The surface that this binder covers is a mixed one: greasy side chains lie among acidic ones, with a tyrosine and a few basic residues along one edge. It belongs to the acetolactate synthase small subunit from Bacillota, the regulatory partner of an enzyme that makes branched-chain amino acids. Everything told here, structures and outcomes alike, is computed by a prediction model rather than measured, and real binding may differ.

The target chain, which may be one domain of the protein, reads: MEKGRSLFRELLLVKVACDKTNRAAIREIVDIYRGKIISLSKTCMIVELTGASEKIDGFLDMLSCYDVLEVCRTGVTGISRDANTEVEDEE

The starting minibinder, 72 residues long, reads: GSSSSGGLSDDEETWILALIAALALAGDPEAQEYVRRNPRARRLYRRLAKLPPRVIRRFLRVARRFLRRFRS

In silico complex, binder last:
Amino acid sequence: MEKGRSLFRELLLVKVACDKTNRAAIREIVDIYRGKIISLSKTCMIVELTGASEKIDGFLDMLSCYDVLEVCRTGVTGISRDANTEVEDEE
Amino acid sequence: GSSSSGGLSDDEETWILALIAALALAGDPEAQEYVRRNPRARRLYRRLAKLPPRVIRRFLRVARRFLRRFRS
């Protein structure tokens, strides 16, 4: 949990196939996760999502029963919360 | 229209509130208590209740994995 009191973020881009039967459900999932639909067509949707890895993992799990066509994850990036501290817990 | 008082960030907590709401739909008493006390969780509870059962089950699956990590 404690990583020198750093904030960690990851960017996800995911393309998922959609149609009239599932588009509304997928859009609701995206809205609940506060993602952004950056492309939408009759046949697919591209979603941008940022957050901690747990958020990204949960979102992808939500989409696992849909036809996920492409996934791009940048991996975790982090920045210190404090200007002068990289504090680590001691054992 | 009334003013609301709350210290919670919309963007950073909505998905967590949805997981809690899903647990409440499944009958978890701690989650139900939280939903009673948190208006945003109540709105998500209502939204989730209108979704197809498949989607609700997915939220429950995610919620149980998320809770398991923190309970153990």
């Amino acid at each position: 949990m404690e990583k020198g009191r750093s904030l960690f973020r990851e960017l996800l881009l995911v393309k998922v196939a959609c149609d009239k039967t599932n588009r509304a459900a997928i859009r609701e999932i995206v809205d609940i996760y506060r993602g952004k639909i950056i492309s939408l067509s009759k046949t697919c949707m591209i979603v941008e999502l940022t957050g901690a890895s747990e958020k990204i993992d949960g979102f992808l799990d939500m989409l696992s029963c849909y036809d996920v066509l492409e996934v791009c994850r940048t991996g975790v990036t982090g920045i210190s919360r404090d200007a002068n501290t990289e504090v680590e817990d001691e054992e | 229209g009334s003013s609301s008082s709350g210290g919670l960030s919309d963007d950073e907590e909505t998905w967590i509130l949805a997981l809690i709401a899903a647990l409440a739909l499944a009958g978890d008493p701690e989650a139900q208590e939280y939903v009673r006390r948190n208006p945003r969780a109540r709105r998500l509870y209502r939204r989730l209740a209108k979704l197809p059962p498949r989607v609700i089950r997915r939220f429950l699956r995610v919620a149980r994995r998320f809770l398991r990590r923190f309970r153990s």

On the target, Ile29, Ile32 and Met62 supply the greasy patch, Glu28, Asp31, Glu54 and Asp61 the negative charge, and Tyr33, Arg34 and Lys55 the edge. The binder's fourth helix lays Val55, Phe59 and Val62 over the greasy patch, while its Arg61 and Arg65 form salt bridges with Asp61. Arg47, on the third helix, pairs with Glu28 and Asp31, and the first helix brings Thr14 and Trp15 to the edge. This is the first working design.

The first variant puts phenylalanine in place of Trp15 and histidine in place of Arg58. As for this pair of mutations, the binder is predicted to end up binding much worse, and the working design stands. Trp15 rests against the target's Tyr33, Glu54 and Lys55; Arg58 covers Met62 and Cys65 and hydrogen-bonds to Ser64. The model finds no reliable placement for the variant, so its new contacts cannot be read. Histidine's shorter reach may cost some of Arg58's contacts, but the two changes cannot be separated.

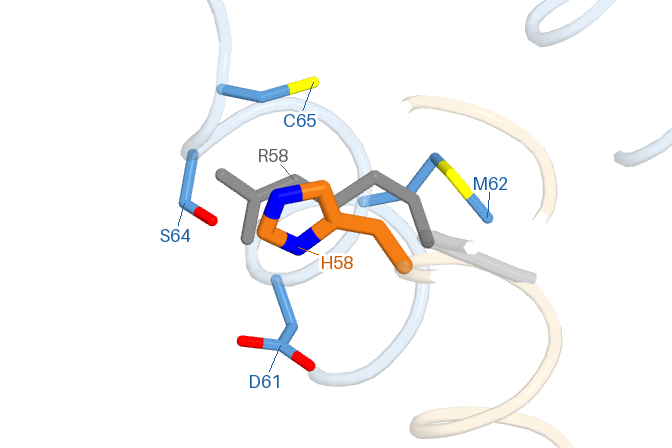
Histidine in place of Arg58, near the target's Asp61, Met62, Ser64 and Cys65, with the old side chain gray, the new one orange and the target's residues blue. Throughout, dashed lines are the polar contacts of just the one model drawn; the description keeps to bonds found in a majority of the models.

The next variant carries phenylalanine in place of Leu48 and methionine in place of Arg61. Against the working design, these mutations are predicted to leave a much poorer binder, and neither is kept. Leu48, on the third helix, only grazes the target's Ile32, whereas Arg61 holds a salt bridge with Asp61. Methionine has no charge to offer that acid, a likely part of the loss, though the larger Phe48 may share the blame.

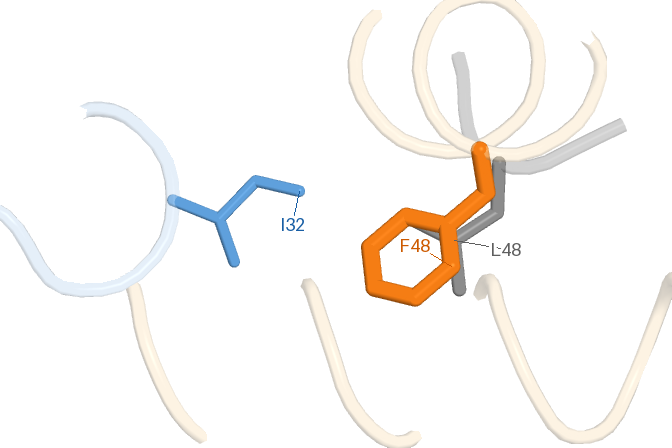
Phenylalanine in place of Leu48, beside the target's Ile32.

Four mutations come together next: threonine in place of Asp11, histidine in place of Arg47, isoleucine in place of Leu48 and phenylalanine in place of Leu51. Under them, binding to the target is predicted to be much worse, so the working design is unchanged. Arg47 bridges Glu28 and Asp31, and Leu51, in the loop before the fourth helix, leans on Glu28. Asp11 and Leu48 make only light contact. Histidine is a less dependable positive charge than arginine, which may matter beside two acids, but no single mutation can be held responsible.

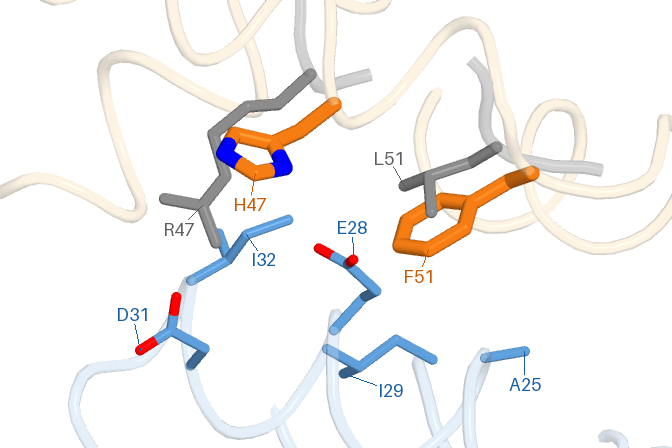
Phenylalanine in place of Leu51 and histidine in place of Arg47, near the target's Ala25, Glu28, Ile29, Asp31 and Ile32.

Another variant has isoleucine in place of Val55 and threonine in place of Arg69. The effect of these mutations on binding, judged against the working design, is a predicted reduction, and they are dropped. Val55 sits against the target's Ile29; isoleucine keeps that contact and adds Tyr66. Near the binder's end, Arg69 loses its salt bridge with Glu54, and threonine finds no lasting partner. The lost charge pair is the more visible cost, and may outweigh the extra greasy contact.

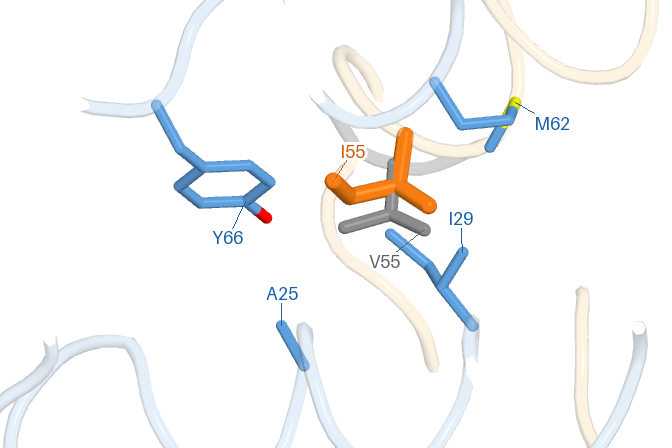
Isoleucine in place of Val55, near the target's Ala25, Ile29, Met62 and Tyr66.

Now glutamate stands in place of Asp11 and glutamine in place of Arg69. As for this combination, the binder is predicted to end up binding much worse, and the working design remains. Asp11, on the first helix, lightly touches the target's Arg34 and Lys55, and glutamate keeps the same charge on a longer side chain. Glutamine is neutral, so it cannot replace Arg69's salt bridge with Glu54. That may contribute, but the variant has no trustworthy pose to confirm it.

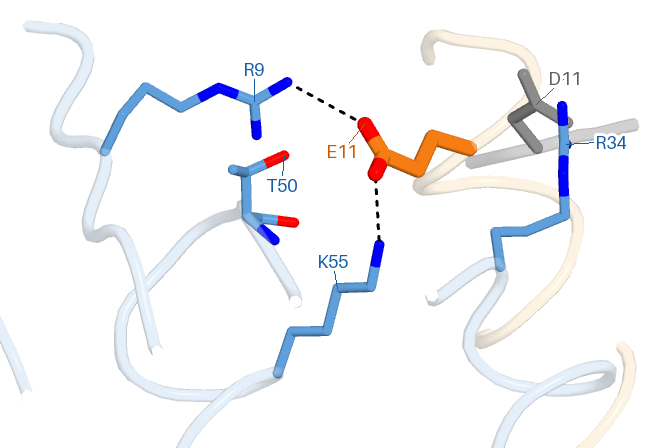
Glutamate in place of Asp11, near the target's Arg9, Arg34, Thr50 and Lys55.

The following variant trims two greasy side chains, with valine in place of Leu19 and isoleucine in place of Phe59. Against the working design, the mutations are predicted to leave a much poorer binder, and both are set aside. Phe59 covers the target's Ile32 and Met62 from the middle of the fourth helix, while Leu19 just reaches Tyr33. Isoleucine is greasy but lacks the flat aromatic ring, which may leave the patch less well covered.

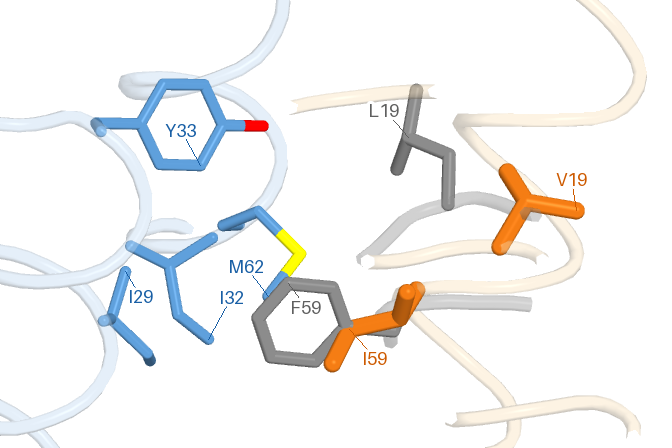
Isoleucine in place of Phe59 and valine in place of Leu19, near the target's Ile29, Ile32, Tyr33 and Met62.

In the next variant, tryptophan takes the place of Glu12 and methionine the place of Leu51. Under these mutations, binding to the target is predicted to be much worse, and the working design holds. Glu12 has no lasting contact at this stage; Leu51 rests on Glu28. With no dependable pose for the variant, the contacts do not say why it fails, though a bulky tryptophan may be hard to accommodate.

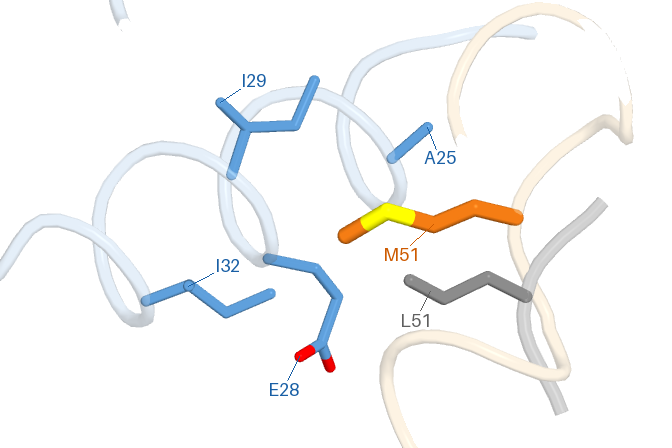
Methionine in place of Leu51, near the target's Ala25, Glu28, Ile29 and Ile32.

Another set of four puts glutamine in place of Asp10, glutamine in place of Thr14, glutamate in place of Arg37 and alanine in place of Leu60. The effect on binding, judged against the working design, is a predicted improvement, and all four are carried forward. Thr14 merely lies against Ile32 and Arg34. The side chain of Gln14 hydrogen-bonds to the backbone of Asp31 and Ile32 and also to Arg34, which its longer polar group may make possible. Asp11 gains a salt bridge with Arg34, and Arg58 one with Asp61. Gln10 loses a faint touch on Arg34, while positions 37 and 60 have no steady contact before or after, so their share is unknown.

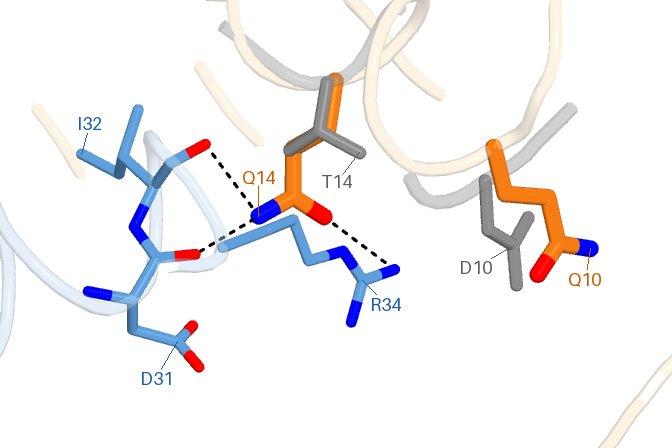
Glutamine in place of Thr14 and of Asp10, near the target's Asp31, Ile32 and Arg34.

Proline in place of Trp15 and alanine in place of Arg58 come next. As for these mutations, the binder is predicted to end up binding better, and the pair joins the working design. Pro15 still lies against Tyr33 and Lys55 but leaves Glu54. Ala58 keeps Met62 while giving up Cys65 and the contacts with Asp61, including the salt bridge. Elsewhere, Gln10 now covers Arg34 and the backbone of Asp11 hydrogen-bonds to Lys55, whereas Gln14 loses its bond to Arg34 and Phe66 its contact with Glu54. Smaller side chains may let the first helix settle closer to the edge, but the contacts show both gains and losses.

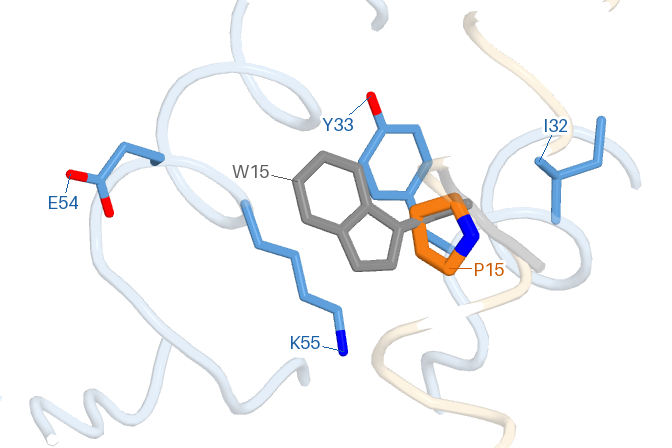
Proline in place of Trp15, near the target's Ile32, Tyr33, Glu54 and Lys55.

The next variant has proline in place of Ser9 and isoleucine in place of Leu67. Against the working design, it is predicted to be a poorer binder, so both mutations are left out. Neither position has a steady contact before or after. The visible losses are nearby on the first helix: Gln10 leaves Arg34, and Asp11 loses its salt bridge with that residue. Proline's rigidity just ahead of them may be disturbing this stretch.

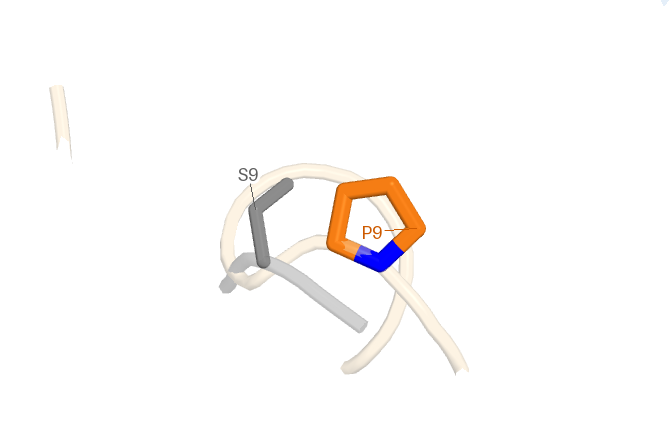
Proline in place of Ser9, with the old binder laid onto the new pose; no target residue is close enough to be drawn.

Tryptophan in place of Gln14 and isoleucine in place of Val62 are then tried. Under these mutations, binding to the target is predicted to be much worse, and the working design stays. Gln14 hydrogen-bonds to the backbone of Asp31 and Ile32, and Val62 fits against Gly58, Asp61 and Met62. Tryptophan is much bulkier and cannot repeat glutamine's paired polar contacts, a plausible cause, although the change at Val62 is not isolated.

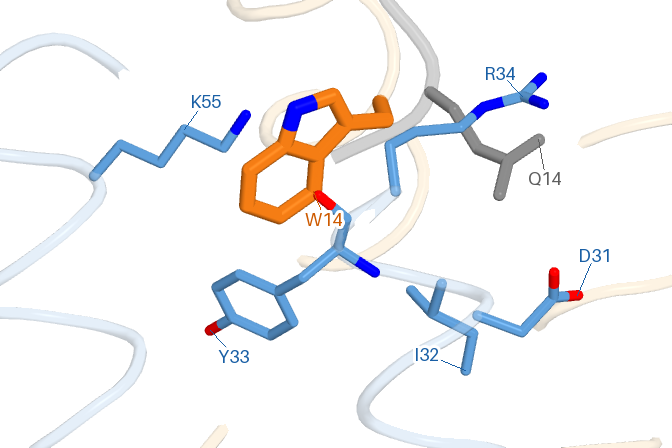
Tryptophan in place of Gln14, near the target's Asp31, Ile32, Tyr33, Arg34 and Lys55.

Two fourth-helix positions change next, with phenylalanine in place of Arg54 and glycine in place of Ala58. The effect on binding, judged against the working design, is a predicted improvement, and both mutations are adopted. Arg54 brushes Cys65 and Tyr66; Phe54 brushes Ala25 and Tyr66 instead. Gly58 keeps only a light touch on Met62, where alanine had a firmer one. These small shifts do not really explain the gain.

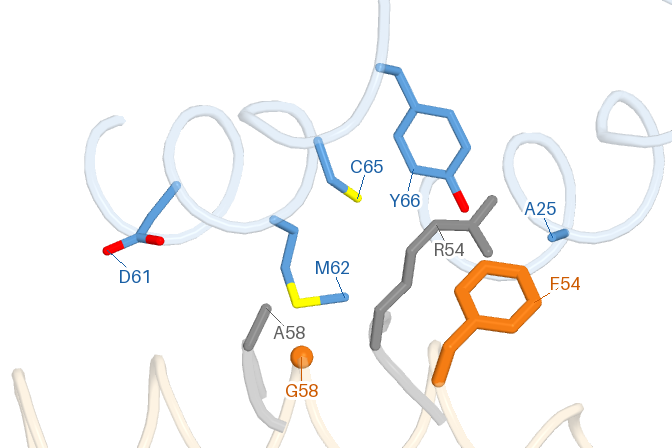
Phenylalanine in place of Arg54 and glycine in place of Ala58, near the target's Ala25, Asp61, Met62, Cys65 and Tyr66.

Valine in place of Leu19 returns, now with leucine in place of Val55. As for this pair, the binder is predicted to end up binding much worse, and the working design is kept. Leu19 touches Tyr33 only lightly, and Val55 lies on Ile29. Leucine is larger than valine, so a crowded fit at Ile29 is possible, but the variant has no reliable pose to show it.

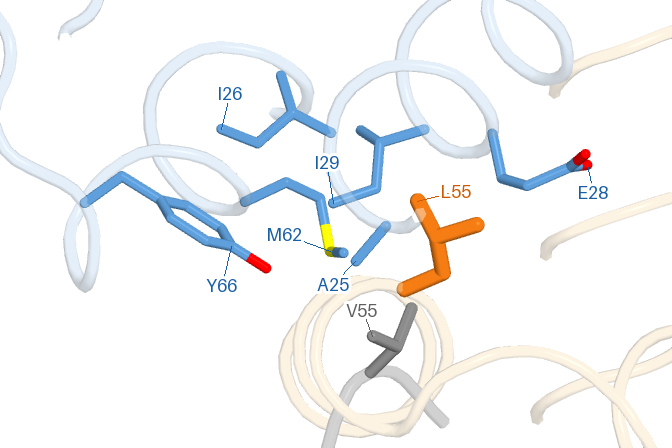
Leucine in place of Val55, with the variant laid onto the earlier design's pose, near the target's Ala25, Ile26, Glu28, Ile29, Met62 and Tyr66.

The next variant sets threonine in place of Leu51 and valine in place of Phe59. Against the working design, these mutations are predicted to leave a much poorer binder, and neither is retained. Phe59 now spans Ile29, Ile32, Tyr33 and Met62, and Leu51 still leans on Glu28. Valine is far smaller than phenylalanine and probably leaves much of that patch uncovered.

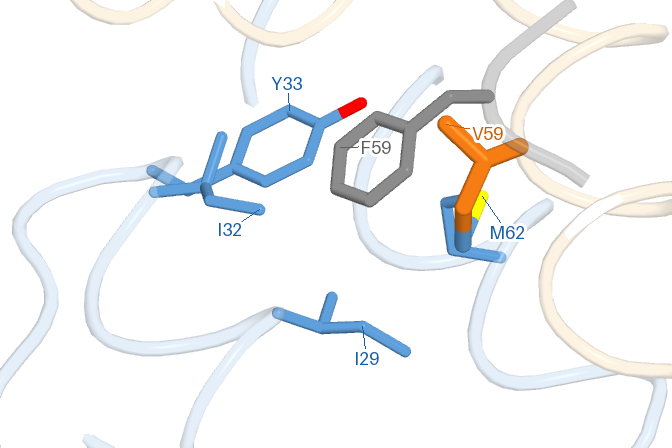
Valine in place of Phe59, near the target's Ile29, Ile32, Tyr33 and Met62.

Another variant combines proline in place of Glu12, glycine in place of Gln14, glutamine in place of Gly58 and leucine in place of Phe59. Under these mutations, binding to the target is predicted to be much worse, and the working design is untouched. Glu12 by now forms salt bridges with Arg9 and Lys55, and Gln14 keeps its bonds to the target's backbone. Proline and glycine have no side chains able to do either job, a likely loss, though the other two changes may add to it.

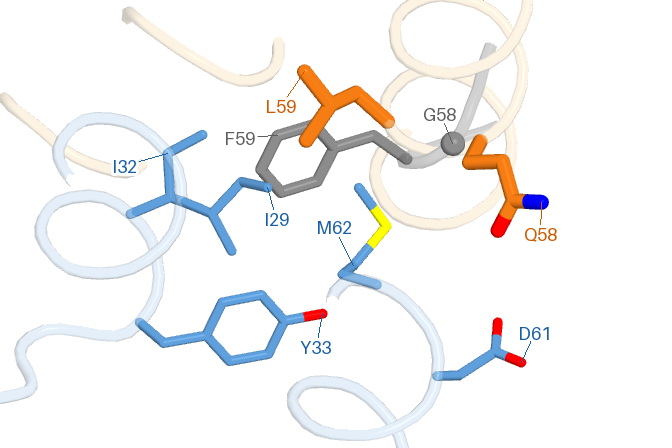
Leucine in place of Phe59 and glutamine in place of Gly58, near the target's Ile29, Ile32, Tyr33, Asp61 and Met62.

Last come valine in place of Asp11, tyrosine in place of Phe59, threonine in place of Val62 and asparagine in place of Phe66. The effect on binding, judged against the working design, is a large predicted reduction, and none is kept. Asp11 holds its salt bridge with Arg34, Val62 lies against Gly58, Asp61 and Met62, and Phe66 covers Asp57, Gly58 and Asp61. The variant gives up a charge and adds polar groups where greasy ones sit, which may explain the result as a whole.

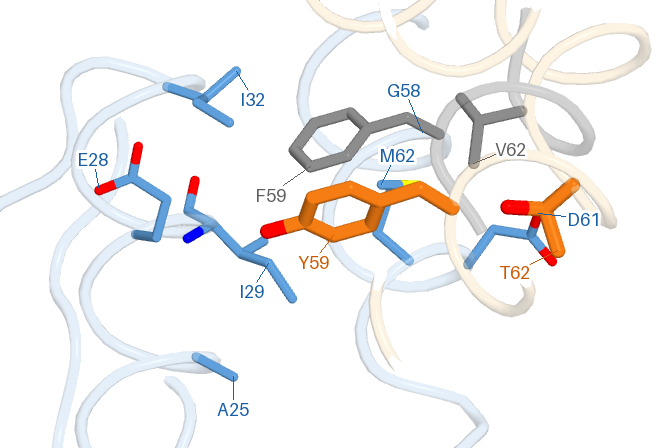
Tyrosine in place of Phe59 and threonine in place of Val62, near the target's Ala25, Glu28, Ile29, Ile32, Gly58, Asp61 and Met62.

The best design is therefore the one with Phe54 and Gly58, which also carries Gln10, Gln14, Pro15, Glu37 and Ala60. It is predicted to bind far better than the starting design, and its modelled interface is a confident one.

The final binder reads: GSSSSGGLSQDEEQPILALIAALALAGDPEAQEYVRENPRARRLYRRLAKLPPFVIRGFARVARRFLRRFRS

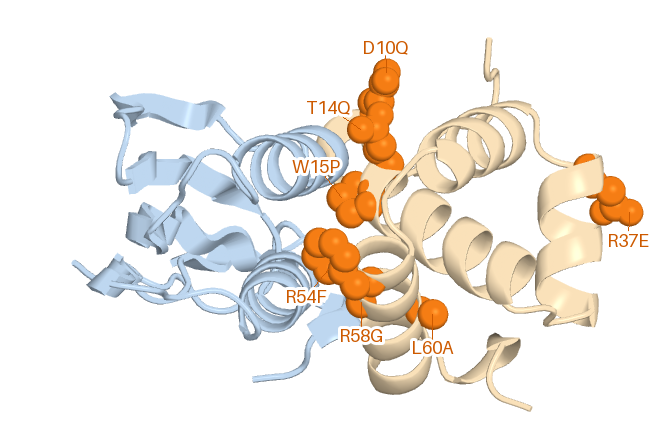
The whole final complex, with the target pale blue, the binder pale orange and the side chains that differ from the start shown as orange spheres.

What the predictions favor for this target is a greasy center framed by well-placed charge. Phe59 is the center, over Ile29, Ile32, Tyr33 and Met62; isoleucine, valine, leucine and tyrosine all appear only in failed variants, always alongside other changes. Val55 and Val62 flank it, and no replacement tried at either has been kept. Arg47, Arg61 and Arg65 answer the acids Glu28, Asp31 and Asp61, so positive charge belongs there. On the first helix, Asp11 and Glu12 suit the basic Arg34, Arg9 and Lys55, while Gln14 suits the exposed backbone of Asp31 and Ile32. Positions 15 and 58 tolerate small residues, as proline and then alanine or glycine show, though each arrived with a partner.

The things to avoid are neutral residues opposite the acids, bulk at position 14, and polar or undersized side chains over the greasy patch. Since nearly every mutation was tried in company, these remain preferences of the model, worth testing one at a time.